# Designing a minibinder for a CHAD domain-containing protein

The target is a CHAD domain-containing protein from Bradyrhizobium.

Target sequence: MLTSARYDQLIATLNRWLAKGPWLKHDQQLRSEPIDVYSQAILGDWRTEIWQKGQRLRTLRRKQLHRLRIRCKRYRYMLAALQSLQVSIPPHDLAFGEIATRAHRALGDLRDLDRLRKTAQRLPPHYRKSKRKLLGQADQAFQRAPEALRRTAPVEPSRRHR

Starting binder: DDDDDEDEREDVLELARPFIQLMEYVWQNEKNSPYSEEFAEVIAAPVVEFLEDVLEDDPDDDDEEIEEIIIELFEEA

Structure prediction before any mutation:
């Protein structure tokens, strides 16, 4: 949790960076587009990556599962930010947000289980069964993807996002 | 398997870049507006919360250390 003084310093740093950040020059093309076009491109790219990894969830190693969890969380935070800005969000992005939320919850529970294993000198009772169940919950989140998401599966992103 | 290569602490700036680009977009459209403080709260807070969550995967970090890492990241950029 940020303290008030540290929060003020962070905000001042972010504002200064926004005004003069060097990487902004490399992305000027994106800055000229309407915010809903920009946001839809970002969400689409993330949706594609998350969906593809979710389809092979059981082959992912622990580090890859961790990254997938972070990607699901990032998708949710972007949706929250866009909603706070009152940016129009297409229904398929909101629907995928629910998938990301369920997957993030199951992958988070898996991380918590692995933390308990690390603090114990032995595998907890039923560890492998619990791990398999939690992976199954994450997999179910991706198996429940609406057919609309498949029909609107990402068109290759525009050139300005590649 | 608990390999701690550089991939464990994914590049925080690259994770934050789309939020930073969103913040810049809003800033360019709102900087002459009375919403400057609200912009910071609406946009920066989710970015900070996301980055805190990513960095908190290390169980030994505390909030003040995490804040300093985030501030230094944006100062270097």
């Amino acid at each position: 949790m940020l303290t008030s003084a540290r929060y003020d310093q962070l905000i001042a740093t972010l504002n200064r960076w926004l005004a003069k950040g060097p990487w902004l020059k490399h992305d000027q093309q994106l800055r000229s587009e309407p915010i809903d076009v920009y946001s839809q491109a970002i969400l689409g790219d993330w949706r594609t990556e998350i969906w593809q990894k979710g389809q092979r969830l059981r082959t992912l190693r622990r580090k890859q599962l961790h990254r997938l969890r972070i990607r699901c969380k990032r998708y949710r935070y972007m949706l929250a930010a866009l909603q706070s800005l009152q940016v129009s969000i297409p229904p398929h992005d909101l629907a995928f947000g629910e998938i990301a939320t369920r997957a993030h919850r199951a992958l988070g529970d898996l991380r918590d289980l692995d933390r308990l294993r690390k603090t114990a000198q032995r595998l907890p009772p039923h560890y492998r069964k619990s791990k398999r169940k939690l992976l199954g919950q994450a997999d179910q989140a991706f198996q429940r993807a609406p057919e609309a998401l498949r029909r609107t599966a990402p068109v290759e992103p525009s050139r300005r996002h590649r | 398997d608990d390999d701690d290569d550089e991939d464990e602490r994914e590049d925080v700036l690259e994770l934050a870049r789309p939020f930073i680009q969103l913040m810049e977009y809003v800033w360019q459209n709102e900087k002459n507006s009375p919403y400057s403080e609200e912009f910071a709260e609406v946009i920066a807070a989710p970015v900070v919360e996301f980055l805190e969550d990513v960095l908190e995967d290390d169980p030994d970090d505390d909030d003040e250390e995490i804040e300093e890492i985030i501030i230094e990241l944006f100062e270097e950029a």

All structures and binding outcomes here are computed predictions, not experimental measurements.

## The contacts with target A81 and Y38

Problem 1. The binder's P46, in helix 2, rests against target A81. What does P46L do?

Solution. Predicted binding is improved, and this design becomes the template for further edits. The pose shifts, and L46 reaches target Y77 as well as A81. Leucine probably covers more nonpolar surface and suits a helix better than proline.

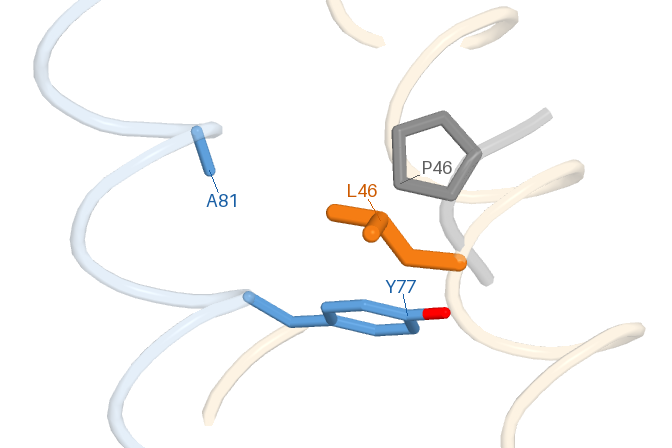
P46L beside target Y77 and A81, with the old side chain gray, the new one orange and target residues blue. Here and below, any dashes link polar atoms that lie close in one sampled model; only those that persist from model to model count as bonds in the text.

Problem 2. In binder helix 1, E24 touches target W23, while Y25 lies against target R31 and E33 to I35, making backbone hydrogen bonds. Binder E68 has no steady contact. How does E24Q+Y25L+E68D fare?

Solution. It is a better predicted binder and replaces the template. Q24 adds target W17, L25 settles against target Y38, and D68 stays free. A neutral amide and a leucine may suit these aromatic neighbors, but no edit is isolated.

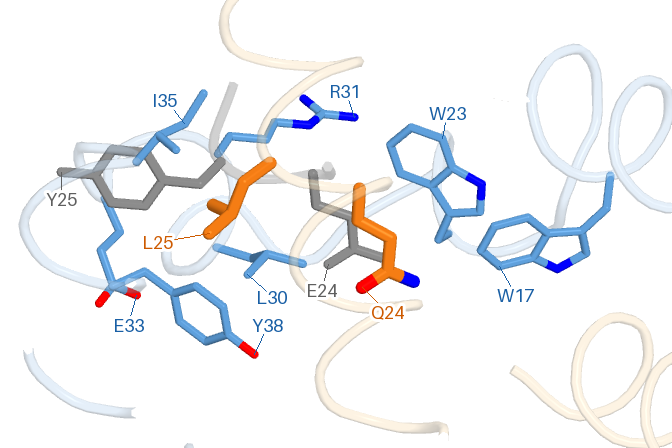
E24Q and Y25L near target W17, W23, R31, I35 and Y38.

## Around target I70 and R74

Problem 3. Binder D5 makes no steady contact, E14 grazes target R74, and F50 in helix 2 sits against target I70, K73, R74 and Y77. What follows from D5E+E14Q+F50Y?

Solution. Predicted binding improves, and all three edits enter the template. In a shifted pose, Y50 meets target H66, R67 and I70, while Q14 hydrogen-bonds to target R71 and R74. E5 remains free. The new polar contacts may help, though their share is unknown.

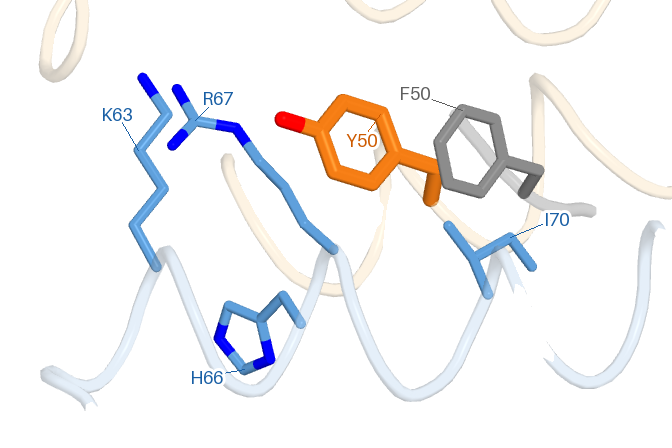
F50Y near target H66, R67 and I70, with the old binder laid onto the new pose.

Problem 4. Binder Y50 now touches target H66, R67 and I70. What happens with the reversal Y50F alone?

Solution. This is a poorer predicted binder, so the template stands. The pose moves, F50 contacts target I70 and R74, and binder Q14 loses its hydrogen bonds. In this background, tyrosine seems to support the more favorable arrangement.

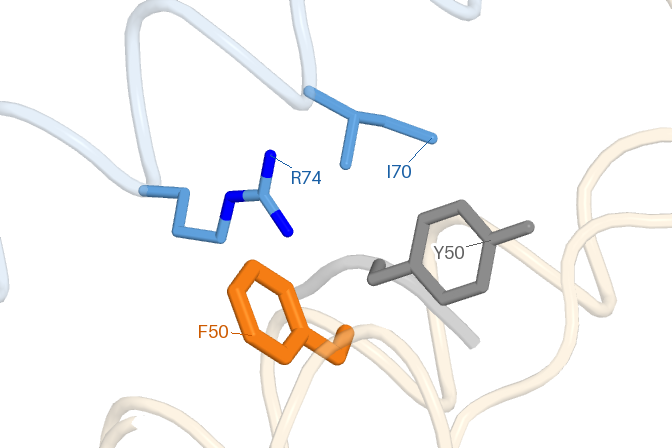
Y50F beside target I70 and R74, with the old binder laid onto the new pose.

Problem 5. Binder Y50 still lies by target H66, R67 and I70. In the binder's loops, E64 brushes target R6 and A77 has no steady partner. What about Y50F+E64L+A77M?

Solution. Predicted binding is improved, making this the template. The pose shifts, and F50 regains target K73, R74 and Y77 alongside I70. L64 has no steady contact, and M77 only skims target W17, W23 and H26. Since Y50F alone did not help, one or both loop edits appear to matter, though their own contacts hardly explain why.

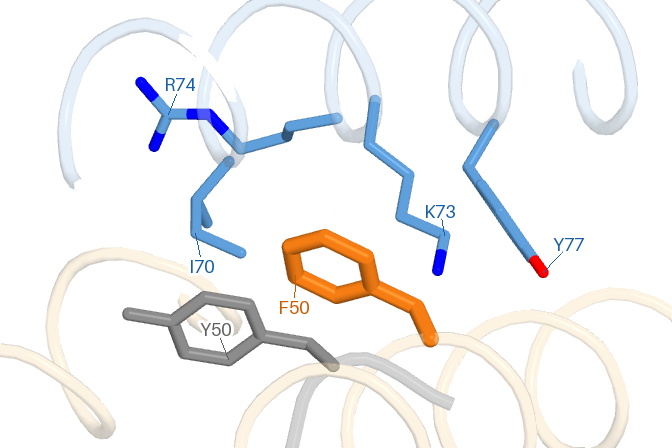
Y50F among target I70, K73, R74 and Y77, with the old binder laid onto the new pose.

Problem 6. F19, in binder helix 1, nestles against target R74, Y77 and M78. What is the effect of F19V?

Solution. Predicted binding is sharply reduced, and F19 stays. V19 keeps only a faint touch on target M78. Valine is hydrophobic too, but is probably too short to fill the space the ring occupies.

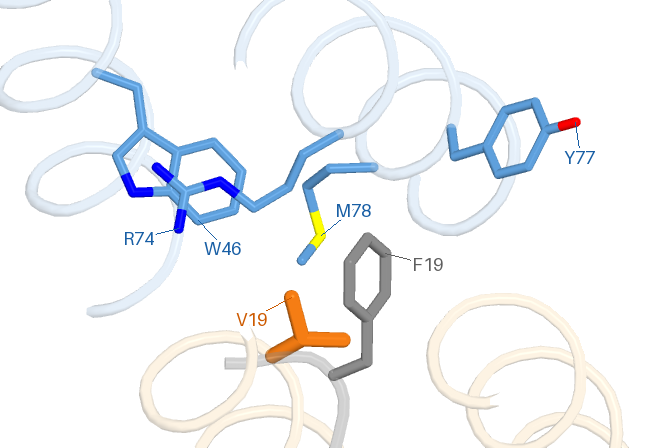
F19V near target W46, R74, Y77 and M78.

## The flanks of the binder's helices

Problem 7. E8, early in binder helix 1, has no steady target contact. How does E8Y compare?

Solution. Predicted binding is essentially unchanged, and the template is kept. Y8 finds no partner either, so its ring presumably has nothing to cover.

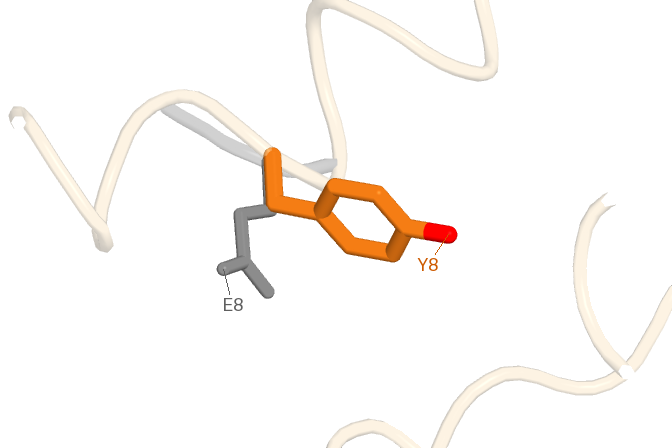
E8Y, with no target residue close enough to be drawn.

Problem 8. Binder Q21 touches target L30 and Y38, V54 touches target I70, and E67 in helix 3 forms a salt bridge with target R6. What does Q21R+V54I+E67L do?

Solution. The design is a poorer predicted binder and is set aside. R21 adds a salt bridge to target E33, and I54 still meets I70. L67 trades its charge pairing for contact with target R6, Q9 and L10. That trade may be costly, as may binder L22 losing target Y38.

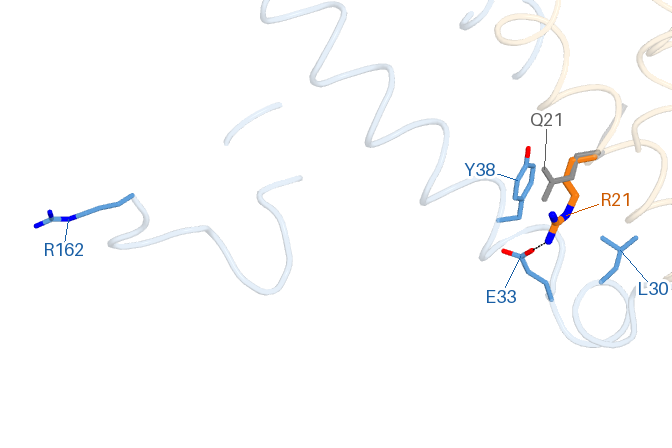
Q21R near target L30, E33 and Y38.

Problem 9. In binder helix 2, A44 lightly touches target Y7, I11 and L14, and V54 meets target I70. Loop residue D60 is free. How does A44T+V54I+D60E fare?

Solution. Predicted binding is reduced, leaving the template in place. T44 contacts target I11, I54 keeps I70, and E60 stays free. Binder E41 loses its hydrogen bond to target N15. Threonine may sit poorly in this helix, but V54I, shared with the previous design, is also a suspect.

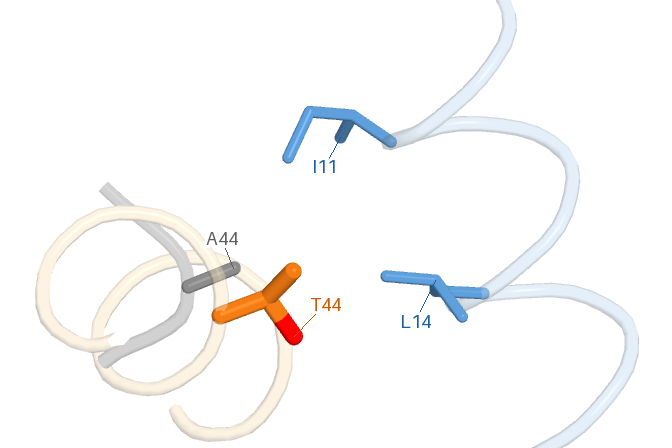
A44T beside target I11 and L14.

## Around target L85, Y38 and W23

Problem 10. Binder L22 lies against target Y38, L82 and L85, E37 touches target N15, and F50 sits by target I70, K73, R74 and Y77. What comes of L22Q+E37N+F50Y?

Solution. It is a far poorer predicted binder and is dropped. No reliable pose emerges, so new contacts cannot be read. A polar amide in the hydrophobic site of L22 is a plausible cause, though the other edits may contribute.

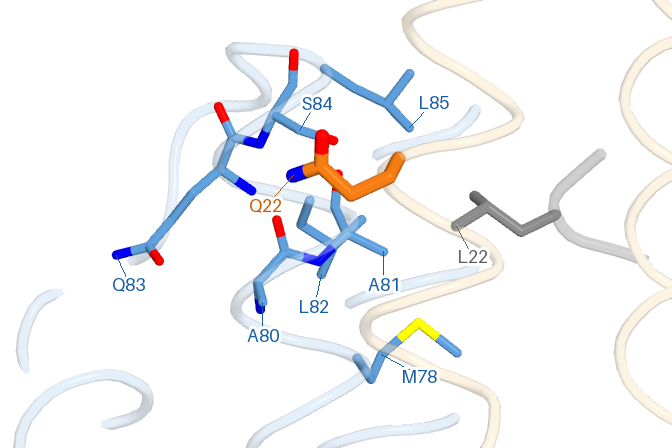
L22Q near target M78, L82 and L85, with the variant laid onto the earlier design's pose.

Problem 11. Q28, in binder helix 1, touches target W23 and R31. What does Q28L do?

Solution. Predicted binding stays about level, and the template keeps Q28. L28 has the same partners, suggesting that either a polar or a nonpolar side chain of this size serves here.

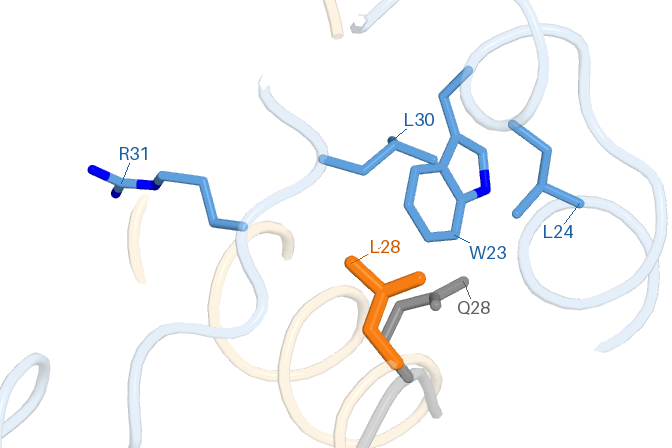
Q28L near target W23, L24, L30 and R31.

Problem 12. Binder L25 rests against target E33 and Y38. What happens with L25W?

Solution. Predicted binding is reduced, so L25 remains. W25 contacts target R31 and I35 instead. Binder P18 and L22 lose contacts with target Y38, and binder N29 loses its hydrogen bond to the target E33 backbone. The bulky ring probably displaces its neighbors.

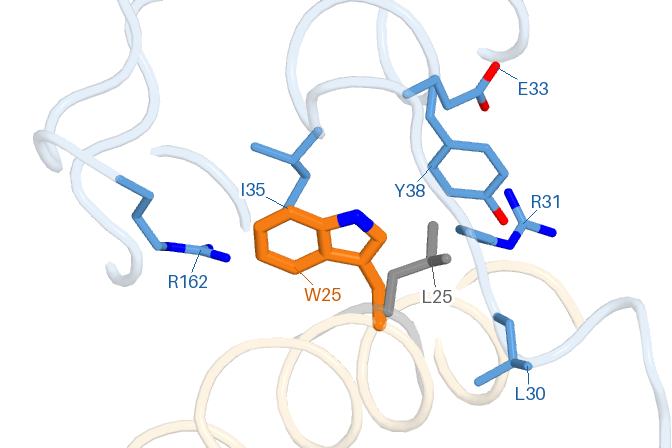
L25W among target R31, E33, I35 and Y38.

Problem 13. Binder L22 meets target Y38, L82 and L85, Q24 meets target W17 and W23, and E67 pairs with target R6. How does L22Y+Q24I+E67S compare?

Solution. Predicted binding falls steeply, and the template is retained. The binder cannot be placed with confidence. Tyrosine may be too large or too polar for position 22, but the simultaneous changes at 24 and 67 leave the cause open.

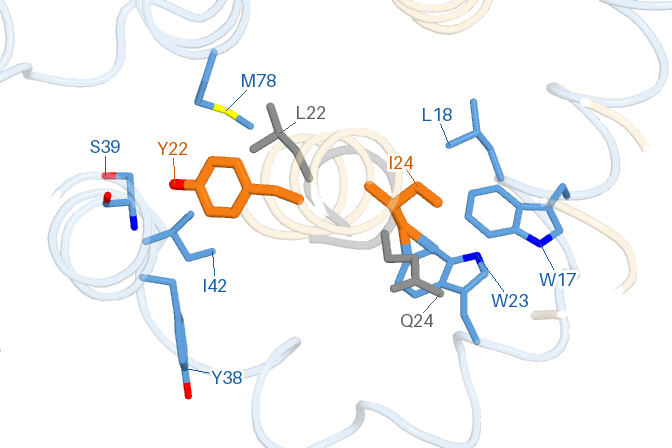
L22Y and Q24I near target W17, W23, Y38 and M78.

Problem 14. Binder D3 is free in a loop, L15 touches target I70 and R74, and Q24 touches target W17 and W23. What is the result of D3E+L15I+Q24F?

Solution. This is a much poorer predicted binder, and no edit is kept. E3 stays free, I15 adds target R71, and F24 retains W17 but loses W23. Binder W27 and N29 lose hydrogen bonds to the target backbone. The ring at 24 or the branching at 15 may disturb how helix 1 sits.

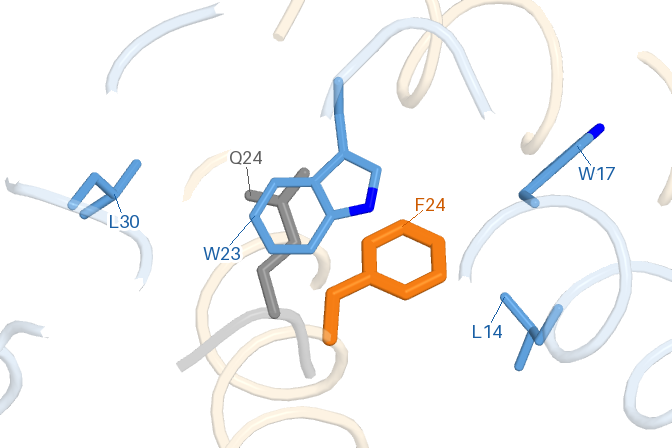
Q24F near target L14, W17 and W23.

## The target's N-terminal region and the rim

Problem 15. E52, in binder helix 2, touches target M1 and hydrogen-bonds to the backbone of target L2. What does E52D do?

Solution. Predicted binding is about the same, and the template stands. The shorter D52 touches L2 without the hydrogen bond, which suggests that this bond to the chain's end contributes little.

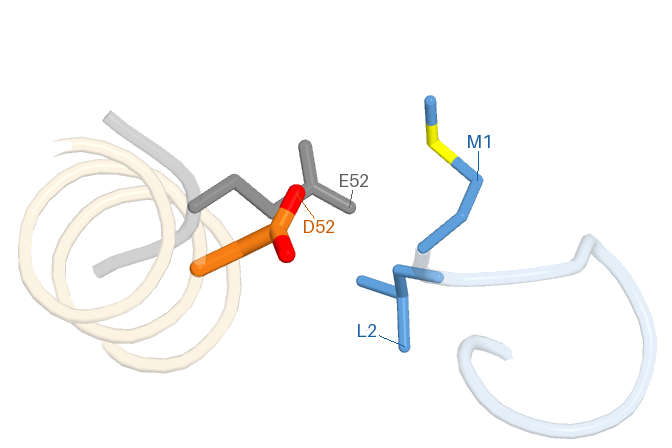
E52D beside target M1 and L2.

Problem 16. Binder D11 forms a salt bridge with target R67, Q21 touches target L30 and Y38, and A40 grazes target L14 and L18. How does D11Y+Q21I+A40F fare?

Solution. The design is a poorer predicted binder and is not adopted. Y11 touches R67 without the salt bridge, I21 keeps only Y38, and F40 meets target N15 and L18. Binder I20, L22 and M23 each lose a contact. The added hydrophobic bulk may not repay these losses.

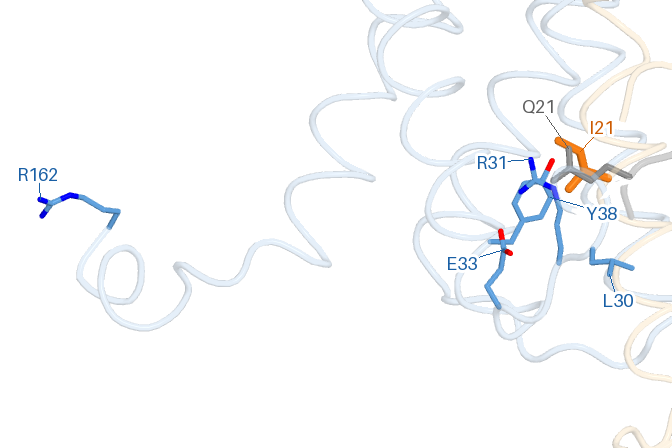
Q21I near target L30, E33 and Y38.

Problem 17. F74, in binder helix 3, lies against target T13, L14 and W17, with its backbone hydrogen-bonded to W17. What follows from F74M?

Solution. Predicted binding is virtually unchanged, so F74 stays. M74 loses T13 but keeps L14, W17 and the hydrogen bond. A flexible nonpolar chain apparently does the ring's job here.

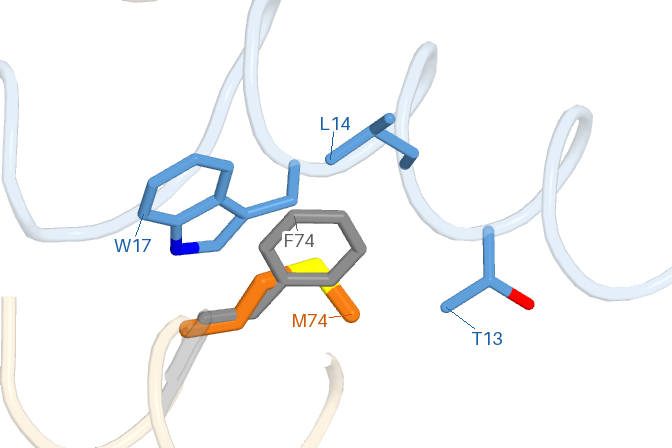
F74M beside target T13, L14 and W17.

## The resulting interface

The best design overall is the template from Problem 5, carrying D5E+E14Q+E24Q+Y25L+P46L+E64L+E68D+A77M, with position 50 back at phenylalanine. It is a far better predicted binder than the start, and its modelled interface is confident.

Final binder: DDDDEEDEREDVLQLARPFIQLMQLVWQNEKNSPYSEEFAEVIAALVVEFLEDVLEDDPDDDDLEIEDIIIELFEEM

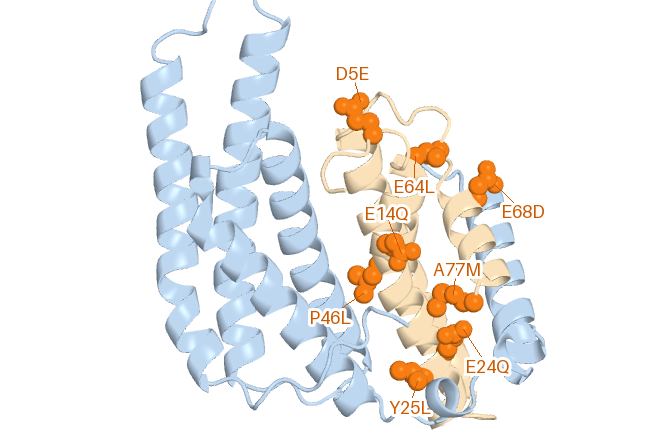
The whole final complex, with the target pale blue, the binder pale orange and side chains that differ from the start as orange spheres.

The predictions favor well-fitted hydrophobic side chains at the center. Single edits support a large residue such as binder F19 against target R74, Y77 and M78, leucine over proline at 46 by target Y77 and A81, and leucine over tryptophan at 25 by target Y38. Combined edits suggest keeping binder L22 against target Y38, L82 and L85. Position 50 takes an aromatic ring beside target I70, with the choice of phenylalanine or tyrosine depending on the other residues.

Around this center, the model pairs binder acids with target bases: D11 with R67, D53 with K73, D57 with R69, R111 and R115, and E65 and E67 with R6. None of these is tested alone. Binder positions 8, 28, 52 and 74 tolerate the substitutions tried.

The predictions argue against shrinking F19 or enlarging L25. More tentatively, they disfavor polar replacements for L22, hydrophobic replacements for Q24, the edits tried at Q21 and V54, and removing the charge at D11 or E67.